The target was the bacterial addiction module toxin RelE.

Target sequence: MTKVIYYITSSGDNPFDKFLDSLSEQQQRKILRILTNIKVYGLTTAIPHIKKLIGTPFWEIRILGQDNIRVFYAVLLKDSILVIHGFTKKSQKTPFREIKTAMDRLNDWLDK

Starting antibody Fv, with each chain numbered sequentially: VH: EVQLVQSGAEVKKPGSSVKVSCKASGGTFRNYVTSWVRQAPGQGLEWMGGIIHIIGDINYAQKFQGRVTITADESTSTAYMELSSLRSEDTAVYYCARADKDFYYDLDSWGQGTLVTVSS VL: NFMLTQPHSVSESPGKTVTISCTRSSGNIGHHKVYWYQQRPGSAPTTVIYRNTERPSGVPDRFSGSIDSSSNSASLTISGLKTEDEADYYCQSGKLSPFILVFGGGTKLTVL

Modelled complex:
Amino acid sequence: MTKVIYYITSSGDNPFDKFLDSLSEQQQRKILRILTNIKVYGLTTAIPHIKKLIGTPFWEIRILGQDNIRVFYAVLLKDSILVIHGFTKKSQKTPFREIKTAMDRLNDWLDK
Amino acid sequence: EVQLVQSGAEVKKPGSSVKVSCKASGGTFRNYVTSWVRQAPGQGLEWMGGIIHIIGDINYAQKFQGRVTITADESTSTAYMELSSLRSEDTAVYYCARADKDFYYDLDSWGQGTLVTVSS
Amino acid sequence: NFMLTQPHSVSESPGKTVTISCTRSSGNIGHHKVYWYQQRPGSAPTTVIYRNTERPSGVPDRFSGSIDSSSNSASLTISGLKTEDEADYYCQSGKLSPFILVFGGGTKLTVL
Repeated sequence: MTKVIYYITSSGDNPFDKFLDSLSEQQQRKILRILTNIKVYGLTTAIPHIKKLIGTPFWEIRILGQDNIRVFYAVLLKDSILVIHGFTKKSQKTPFREIKTAMDRLNDWLDK
Repeated sequence: EVQLVQSGAEVKKPGSSVKVSCKASGGTFRNYVTSWVRQAPGQGLEWMGGIIHIIGDINYAQKFQGRVTITADESTSTAYMELSSLRSEDTAVYYCARADKDFYYDLDSWGQGTLVTVSS
Repeated sequence: NFMLTQPHSVSESPGKTVTISCTRSSGNIGHHKVYWYQQRPGSAPTTVIYRNTERPSGVPDRFSGSIDSSSNSASLTISGLKTEDEADYYCQSGKLSPFILVFGGGTKLTVL
């Protein structure tokens, strides 16, 4: 099984859970189904949905269909991933602000 | 057709623990989520916690955190709820209820209930 | 970390229509499915509405469910009231991540 870890702020907030709450229930189920499959069967089951973000430490889970939802994660040691940022993509190009948010969170995680 | 059969009624003393079982028949156990819901006499339904069997993810209601333990045994298709440090206000009927793993709060089957009486 | 608020009791005459409300204290009710349960004394609850508006097989079509996003509430409507509809009614919703269920406080329906 692959371990899925979520970034938690110093105040105990889970930004990814807050992102999920902002989505429709159907959208939440699509994301959670992919994450459950990763947990049970590993990252190879996510291949149609994942892409490496060149020049960053992140991979992107893409929720296929009209939703344009993206989830950034980083690969950790011992079959673990860190889920760090979710957002809705409003254009074909990933906004630099989303990558900056993910980098800030990763740096915060590594300083702990 | 799925049936959830719970263990029988129990009488317990304050400070002790109780462990209620919920045996499922029908379907593939790991494809389900088991929730535990209690109801004190004259009171409403109260979710205590649940387990997503396929990944072993367990969540508790904040009120019960630290006193409740939920476990499962896939080989016997049985879920368990243990409540410790019992008090008189824990006197209630305890239900198990089941949902599909893709519809976590769709409680489509309920056990018959287990009366736990806490008295000195 | 939210509550579902229901009226404590409602009553109405046979043949009339009653509506039971269920208001979510935080988060968007439209992003989480709502379920309605009927409970008679000495029995386990049974589902009368699932996923906001759906009826299980065997539930009469005089039972209906609705969502009002503007008031952040759900409603159970029972038309053509019969004396057999006298029972306690609970709404239930939750969050998918973390997995949490919440029941409303319950509403006692009296058919006079």

All structures, and every judgment of whether an edit strengthened, weakened or maintained binding, came from computation rather than measurement.

Candidate 1 carried light K33Y in CDR-L1, where the lysine had rested against target E25. It ranked higher than the starting design and became the parent. The tyrosine kept that packing and added a backbone-mediated hydrogen bond with E25, which probably accounted for the gain.

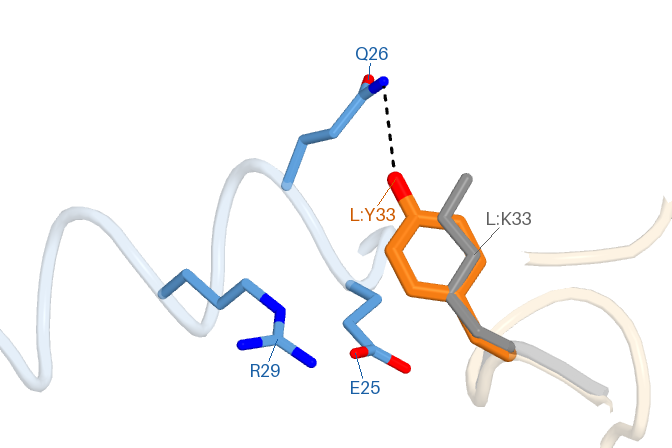
Light K33Y beside target E25, Q26 and R29, with the old side chain gray, the new one orange and target residues blue. Only one of the repeated predictions is pictured each time, with dashes for its possible hydrogen bonds; only those that persist from model to model count as bonds in the text.

Candidate 2 combined heavy F103S in CDR-H3 with light H32N in CDR-L1. The phenylalanine had packed against target R29, and the histidine had grazed target D21, E25 and Q28. Predicted affinity increased greatly, and both edits were carried forward. The new side chains made only faint contacts, but light H31 gained a backbone-to-backbone hydrogen bond with target E25. Better seating of CDR-L1 may have outweighed two apparent costs: heavy Y105 lost packing against target E25, and light R51 came near the like-charged target R29. This comparison did not separate the edits.

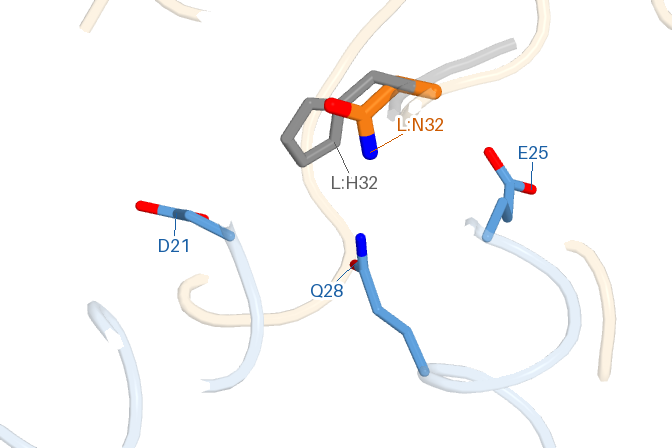
Light H32N with target D21, E25 and Q28.

Candidate 3 introduced heavy Y105D, replacing a CDR-H3 tyrosine that hydrogen-bonded to target E25. It came out far behind the parent in the prediction. No reliable binding pose emerged, plausibly because the aspartate would have placed a negative charge beside the glutamate.

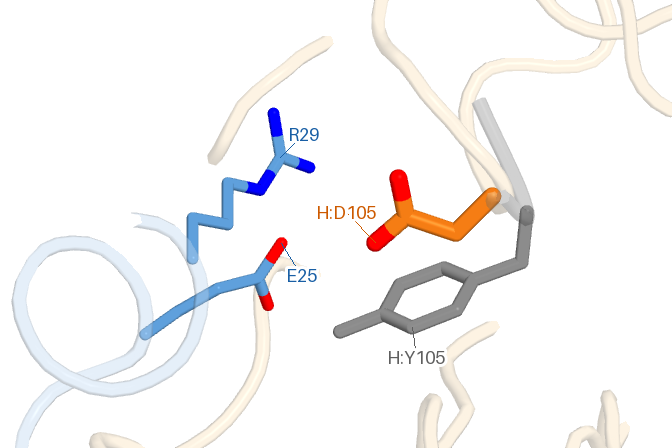
Heavy Y105D, overlaid on the parent's pose, with target E25 and R29.

Candidate 4 paired heavy S103F with heavy Y104P, at CDR-H3 positions that had lightly touched target R29 and T36, respectively. The pair was predicted to be tolerated, ranking about level with the parent, which was retained. The phenylalanine lay against R29, the proline had no persistent target contact, and light R51 was no longer close to target R29. Gains and losses may have cancelled.

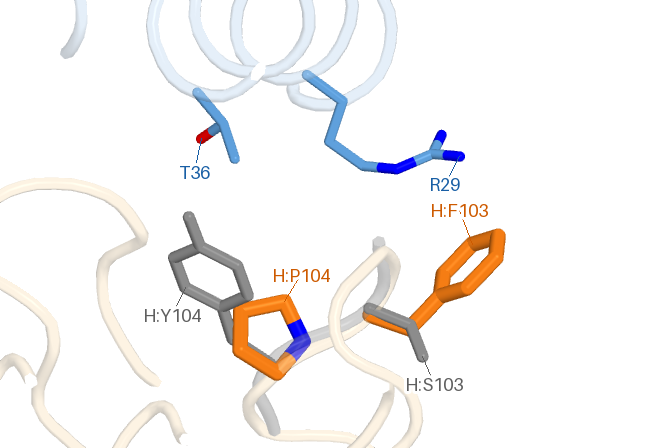
Heavy S103F and Y104P with target R29 and T36.

Candidate 5 carried heavy Y104P alone, removing the tyrosine that grazed target T36. It ranked far lower than the parent. The proline only brushed target R29, and such small contact changes did not explain the loss, although proline may have constrained the loop unfavorably. Comparison with candidate 4 suggested that heavy F103 compensated for this edit.

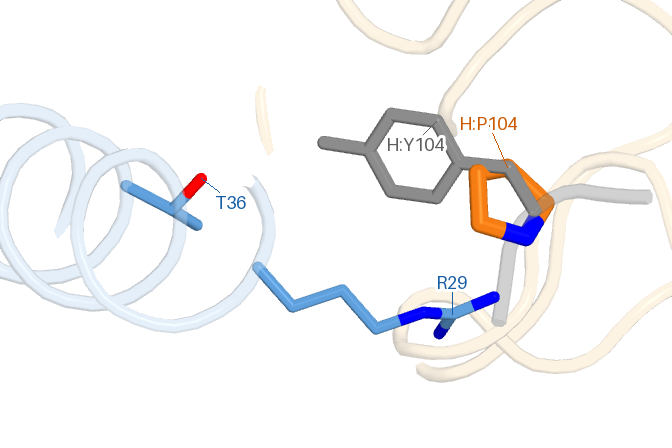
Heavy Y104P with target R29 and T36.

Candidate 6 combined heavy I54L, heavy S103R and light L96W. Heavy I54 in CDR-H2 had packed against target V40, heavy S103 had grazed target R29, and light L96 in CDR-L3 had nestled against target E25 and L32. The set was predicted to be severely damaging, and the complex could not be modelled with confidence. Crowding by tryptophan or repulsion between arginine and R29 could have contributed.

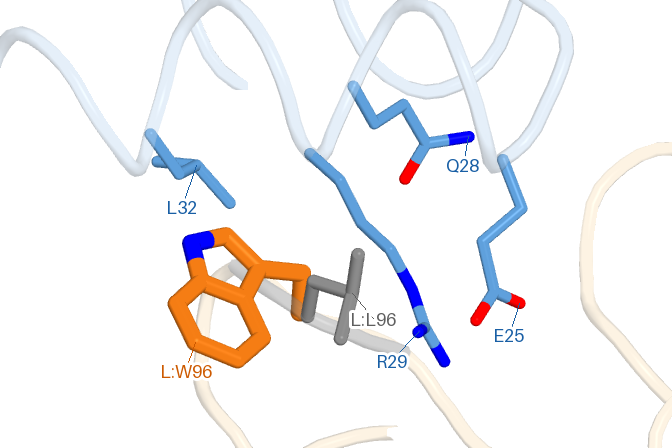
Light L96W, overlaid on the parent's pose, with target E25, Q28, R29 and L32.

Candidate 7 carried heavy Y105L and light L101I. The tyrosine had hydrogen-bonded to target E25, whereas the CDR-L3 leucine had no consistent partner on the target. Predicted affinity was essentially unchanged, and the parent was kept. Heavy L105 only skimmed E25 and light I101 found no stable contact, but light N32 gained hydrogen bonds to target E25 and Q28. These may have made up for the bond that was lost.

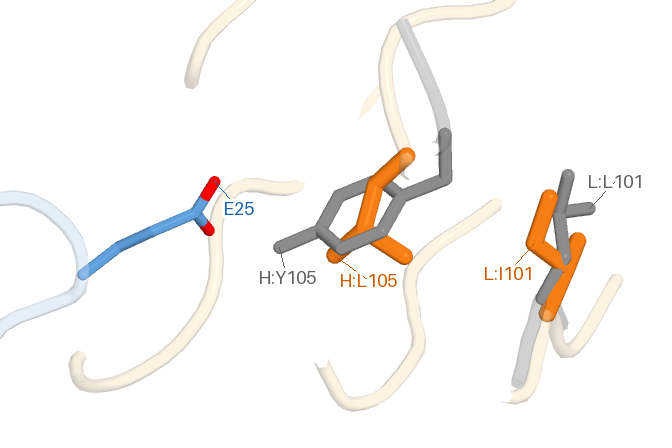
Heavy Y105L and light L101I with target E25.

Candidate 8 joined light Y33F to light L96A. The tyrosine had provided packing and a backbone-mediated hydrogen bond at target E25, and the leucine had contacted target E25 and L32. This was a much poorer predicted binder, with no dependable pose. Alanine would have removed most of the leucine's nonpolar surface, although loss of the tyrosine hydroxyl might also have mattered.

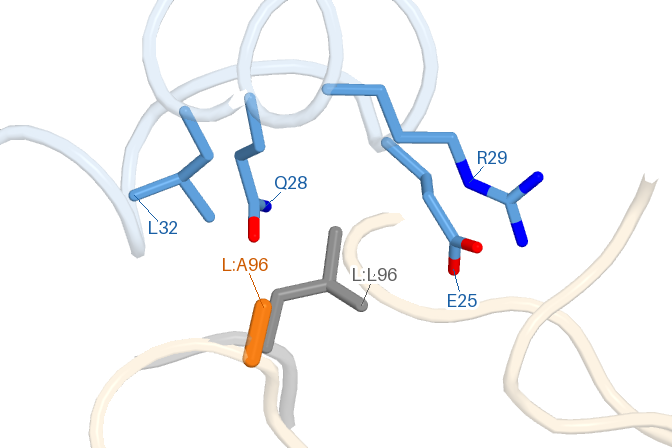
Light L96A, overlaid on the parent's pose, with target E25, Q28, R29 and L32.

Candidate 9 comprised heavy R30E, heavy Y104L and light L96D. The CDR-H1 arginine had lightly touched target V40 and Y41, the tyrosine had grazed target T36, and the leucine had packed against target E25 and L32. Predicted affinity decreased sharply, and the antibody's placement became uncertain. Aspartate seemed ill suited to a site between an acidic and a hydrophobic residue, but its effect was not isolated.

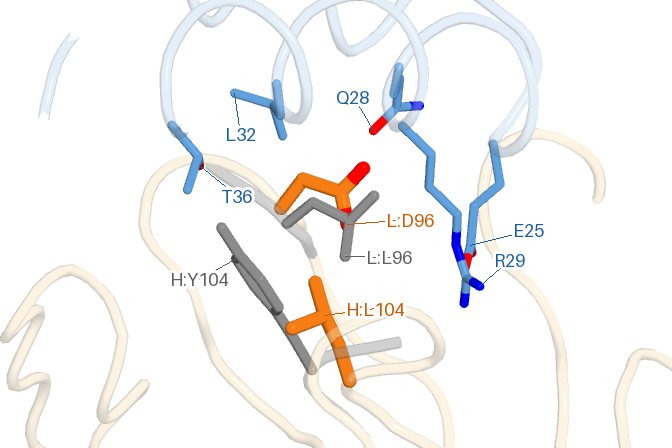
Light L96D and heavy Y104L, overlaid on the parent's pose, with target E25, Q28, R29, L32 and T36.

Candidate 10 altered neighboring CDR-L3 residues through light L96A and S97R. Both had packed against target L32, with the leucine also contacting target E25 and the serine hydrogen-bonding to target D17. It ranked far lower than the parent. The arginine formed a salt bridge with D17 and lay against target Y6, L20 and L32, but the alanine scarcely reached L32, and light Y33 lost its hydrogen bond with target E25. The added contacts apparently could not replace those lost.

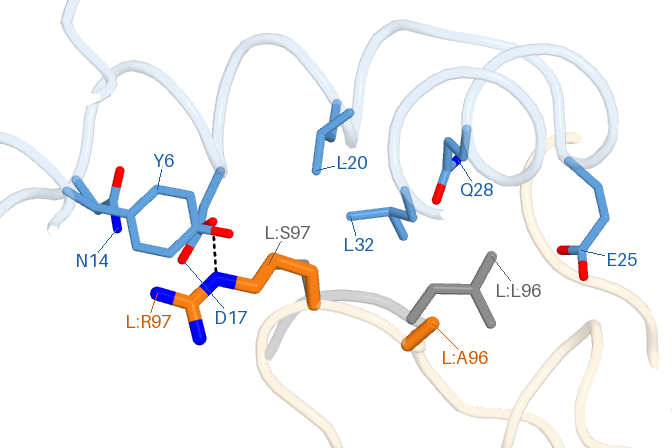
Light S97R and L96A with target Y6, D17, L20, E25 and L32.

Candidate 11 combined heavy S103F, Y104P and Y105L. The old residues had, respectively, grazed target R29, grazed target T36 and hydrogen-bonded to target E25. The combination was predicted to be advantageous and became the parent. Heavy F103 packed against R29, heavy P104 had no lasting contact, and heavy L105 brushed E25. Light N32 gained hydrogen bonds to target E25 and Q28, while light R51 no longer lay near target R29. The gain probably came from uniting features seen separately in candidates 4 and 7, neither of which had improved on the parent.

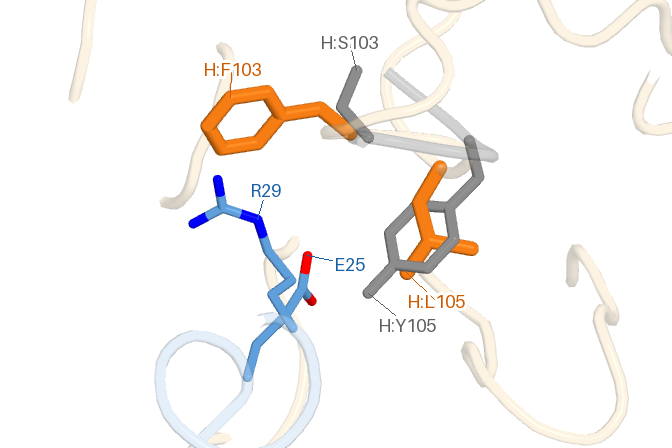
Heavy S103F and Y105L with target E25 and R29.

Candidate 12 carried light N32S, L96G and P98L. The asparagine had hydrogen-bonded to target E25 and Q28, the leucine had rested against target E25 and L32, and the CDR-L3 proline had just reached target D17. It came out far behind the new parent in the prediction and yielded no trustworthy pose. Serine may have been too short to keep both bonds, while the other edits could have removed packing and loosened CDR-L3.

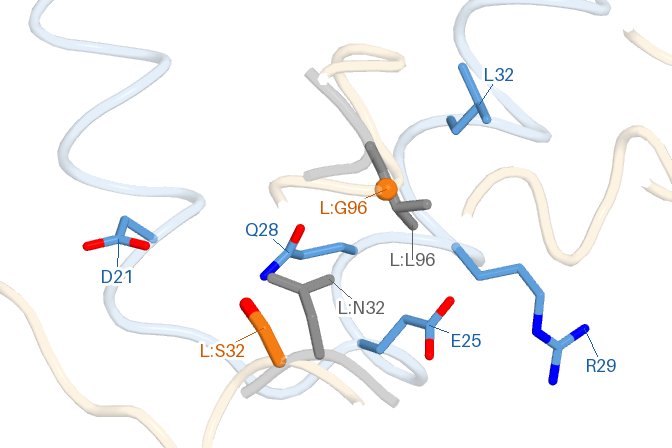
Light L96G and N32S with target D21, E25, Q28, R29 and L32.

Candidate 13 contained heavy I54V, light L96I and light S97T. The isoleucine had made marginal contact with target M1, T36 and V40. The leucine had packed against target E25 and L32, and the serine had touched L32 and hydrogen-bonded to target D17. Although conservative, the edits were together predicted to be highly damaging, leaving the pose unresolved. Both light-chain edits introduced branching next to the backbone, which CDR-L3 may have accommodated poorly.

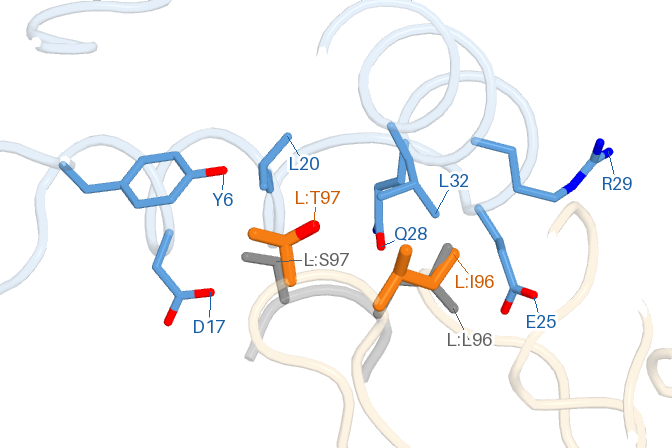
Light L96I and S97T with target D17, L20, E25, Q28 and L32.

Candidate 14 combined light H31K, K95H and L96T. The CDR-L1 histidine had made backbone-mediated hydrogen bonds with target D21, E25 and Q28 and packed against target S22 and L23. In CDR-L3, the lysine had formed a salt bridge with D21, and the leucine had contacted target E25 and L32. Predicted affinity decreased steeply, and no binding mode could be assigned confidently. Several anchoring interactions were probably disturbed at once, so no single edit could be blamed.

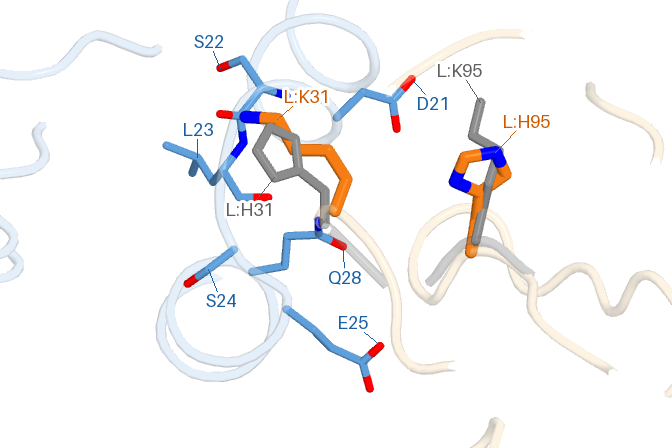
Light H31K and K95H, overlaid on the parent's pose, with target D21, S22, L23, S24, E25 and Q28.

Candidate 15 carried light N32H alone, returning the starting histidine to the position where asparagine hydrogen-bonded to target E25 and Q28. It was a poorer predicted binder than the parent. The histidine bonded to target D21 instead, suggesting that the compact amide was better shaped to bridge E25 and Q28.

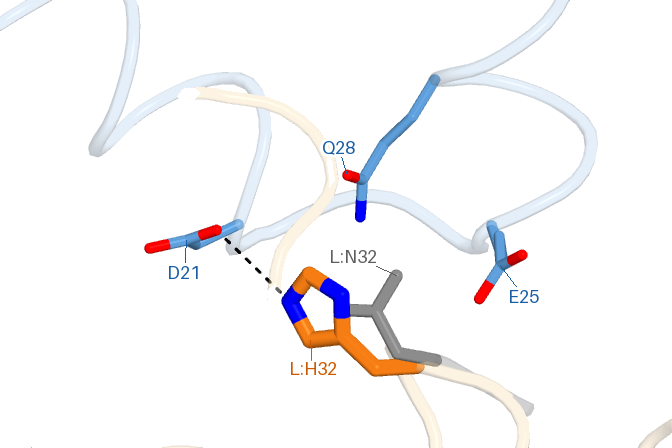
Light N32H with target D21, E25 and Q28.

Candidate 16 introduced light L96V at the leucine that lay against target E25 and L32. It ranked far lower than the parent. Valine still packed against both residues and also target Q28, but light N32 lost its hydrogen bond to E25. The shorter, β-branched side chain may have shifted the fit enough to disturb CDR-L1.

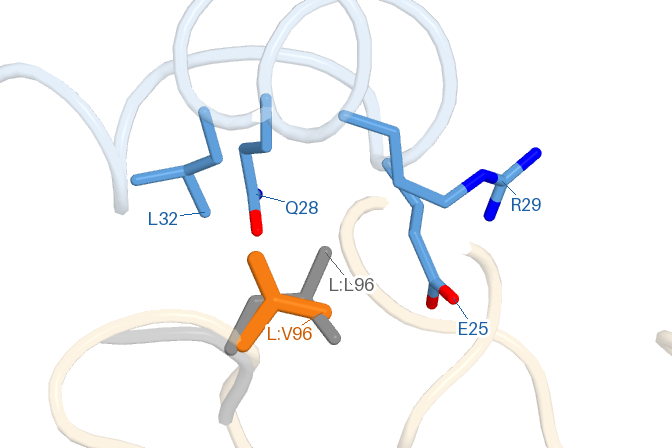
Light L96V with target E25, Q28, R29 and L32.

Candidate 11 was the best predicted binder overall, ranking far higher than the starting design, with a confidently modelled interface. It differed from the start by heavy Y104P and Y105L and light H32N and K33Y, heavy F103 having been restored.

Final sequence: VH: EVQLVQSGAEVKKPGSSVKVSCKASGGTFRNYVTSWVRQAPGQGLEWMGGIIHIIGDINYAQKFQGRVTITADESTSTAYMELSSLRSEDTAVYYCARADKDFPLDLDSWGQGTLVTVSS VL: NFMLTQPHSVSESPGKTVTISCTRSSGNIGHNYVYWYQQRPGSAPTTVIYRNTERPSGVPDRFSGSIDSSSNSASLTISGLKTEDEADYYCQSGKLSPFILVFGGGTKLTVL

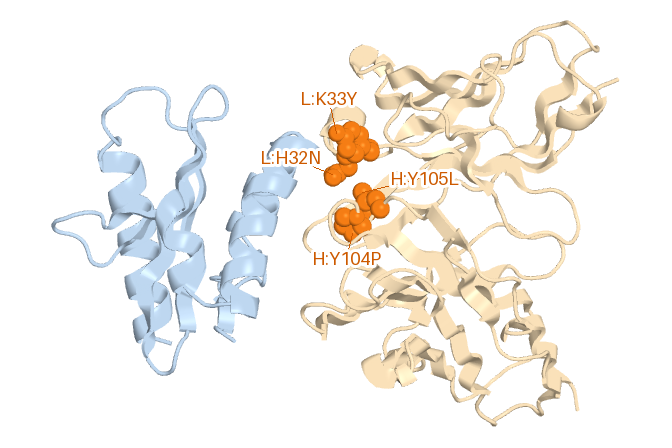
The final complex, with the target pale blue, the binder pale orange and side chains that differ from the start as orange spheres.

The predictions favored a binder that gripped the largely helical target surface from D17 to L32 with its light chain. In CDR-L1, this meant a histidine at light 31 bonding to the target backbone, a small amide at light 32 bridging target E25 and Q28, and tyrosine over lysine at light 33. In CDR-L3, light K95 paired with target D21 and light S97 hydrogen-bonded to target D17, although neither these nor light H31 were edited alone. Leucine at light 96 was the most consistent preference: every candidate that replaced it ranked far lower, with valine the only replacement tested in isolation.

On the heavy chain, the favored model placed F103 and D102 against target R29, and the nonpolar I55 and acidic D57 against target K39. Heavy 105 accepted tyrosine or leucine, with leucine preferred alongside heavy F103 and P104. The predictions disfavored aspartate at heavy 105 near target E25, proline at heavy 104 without the neighboring phenylalanine, and even a modest change of shape at light 96.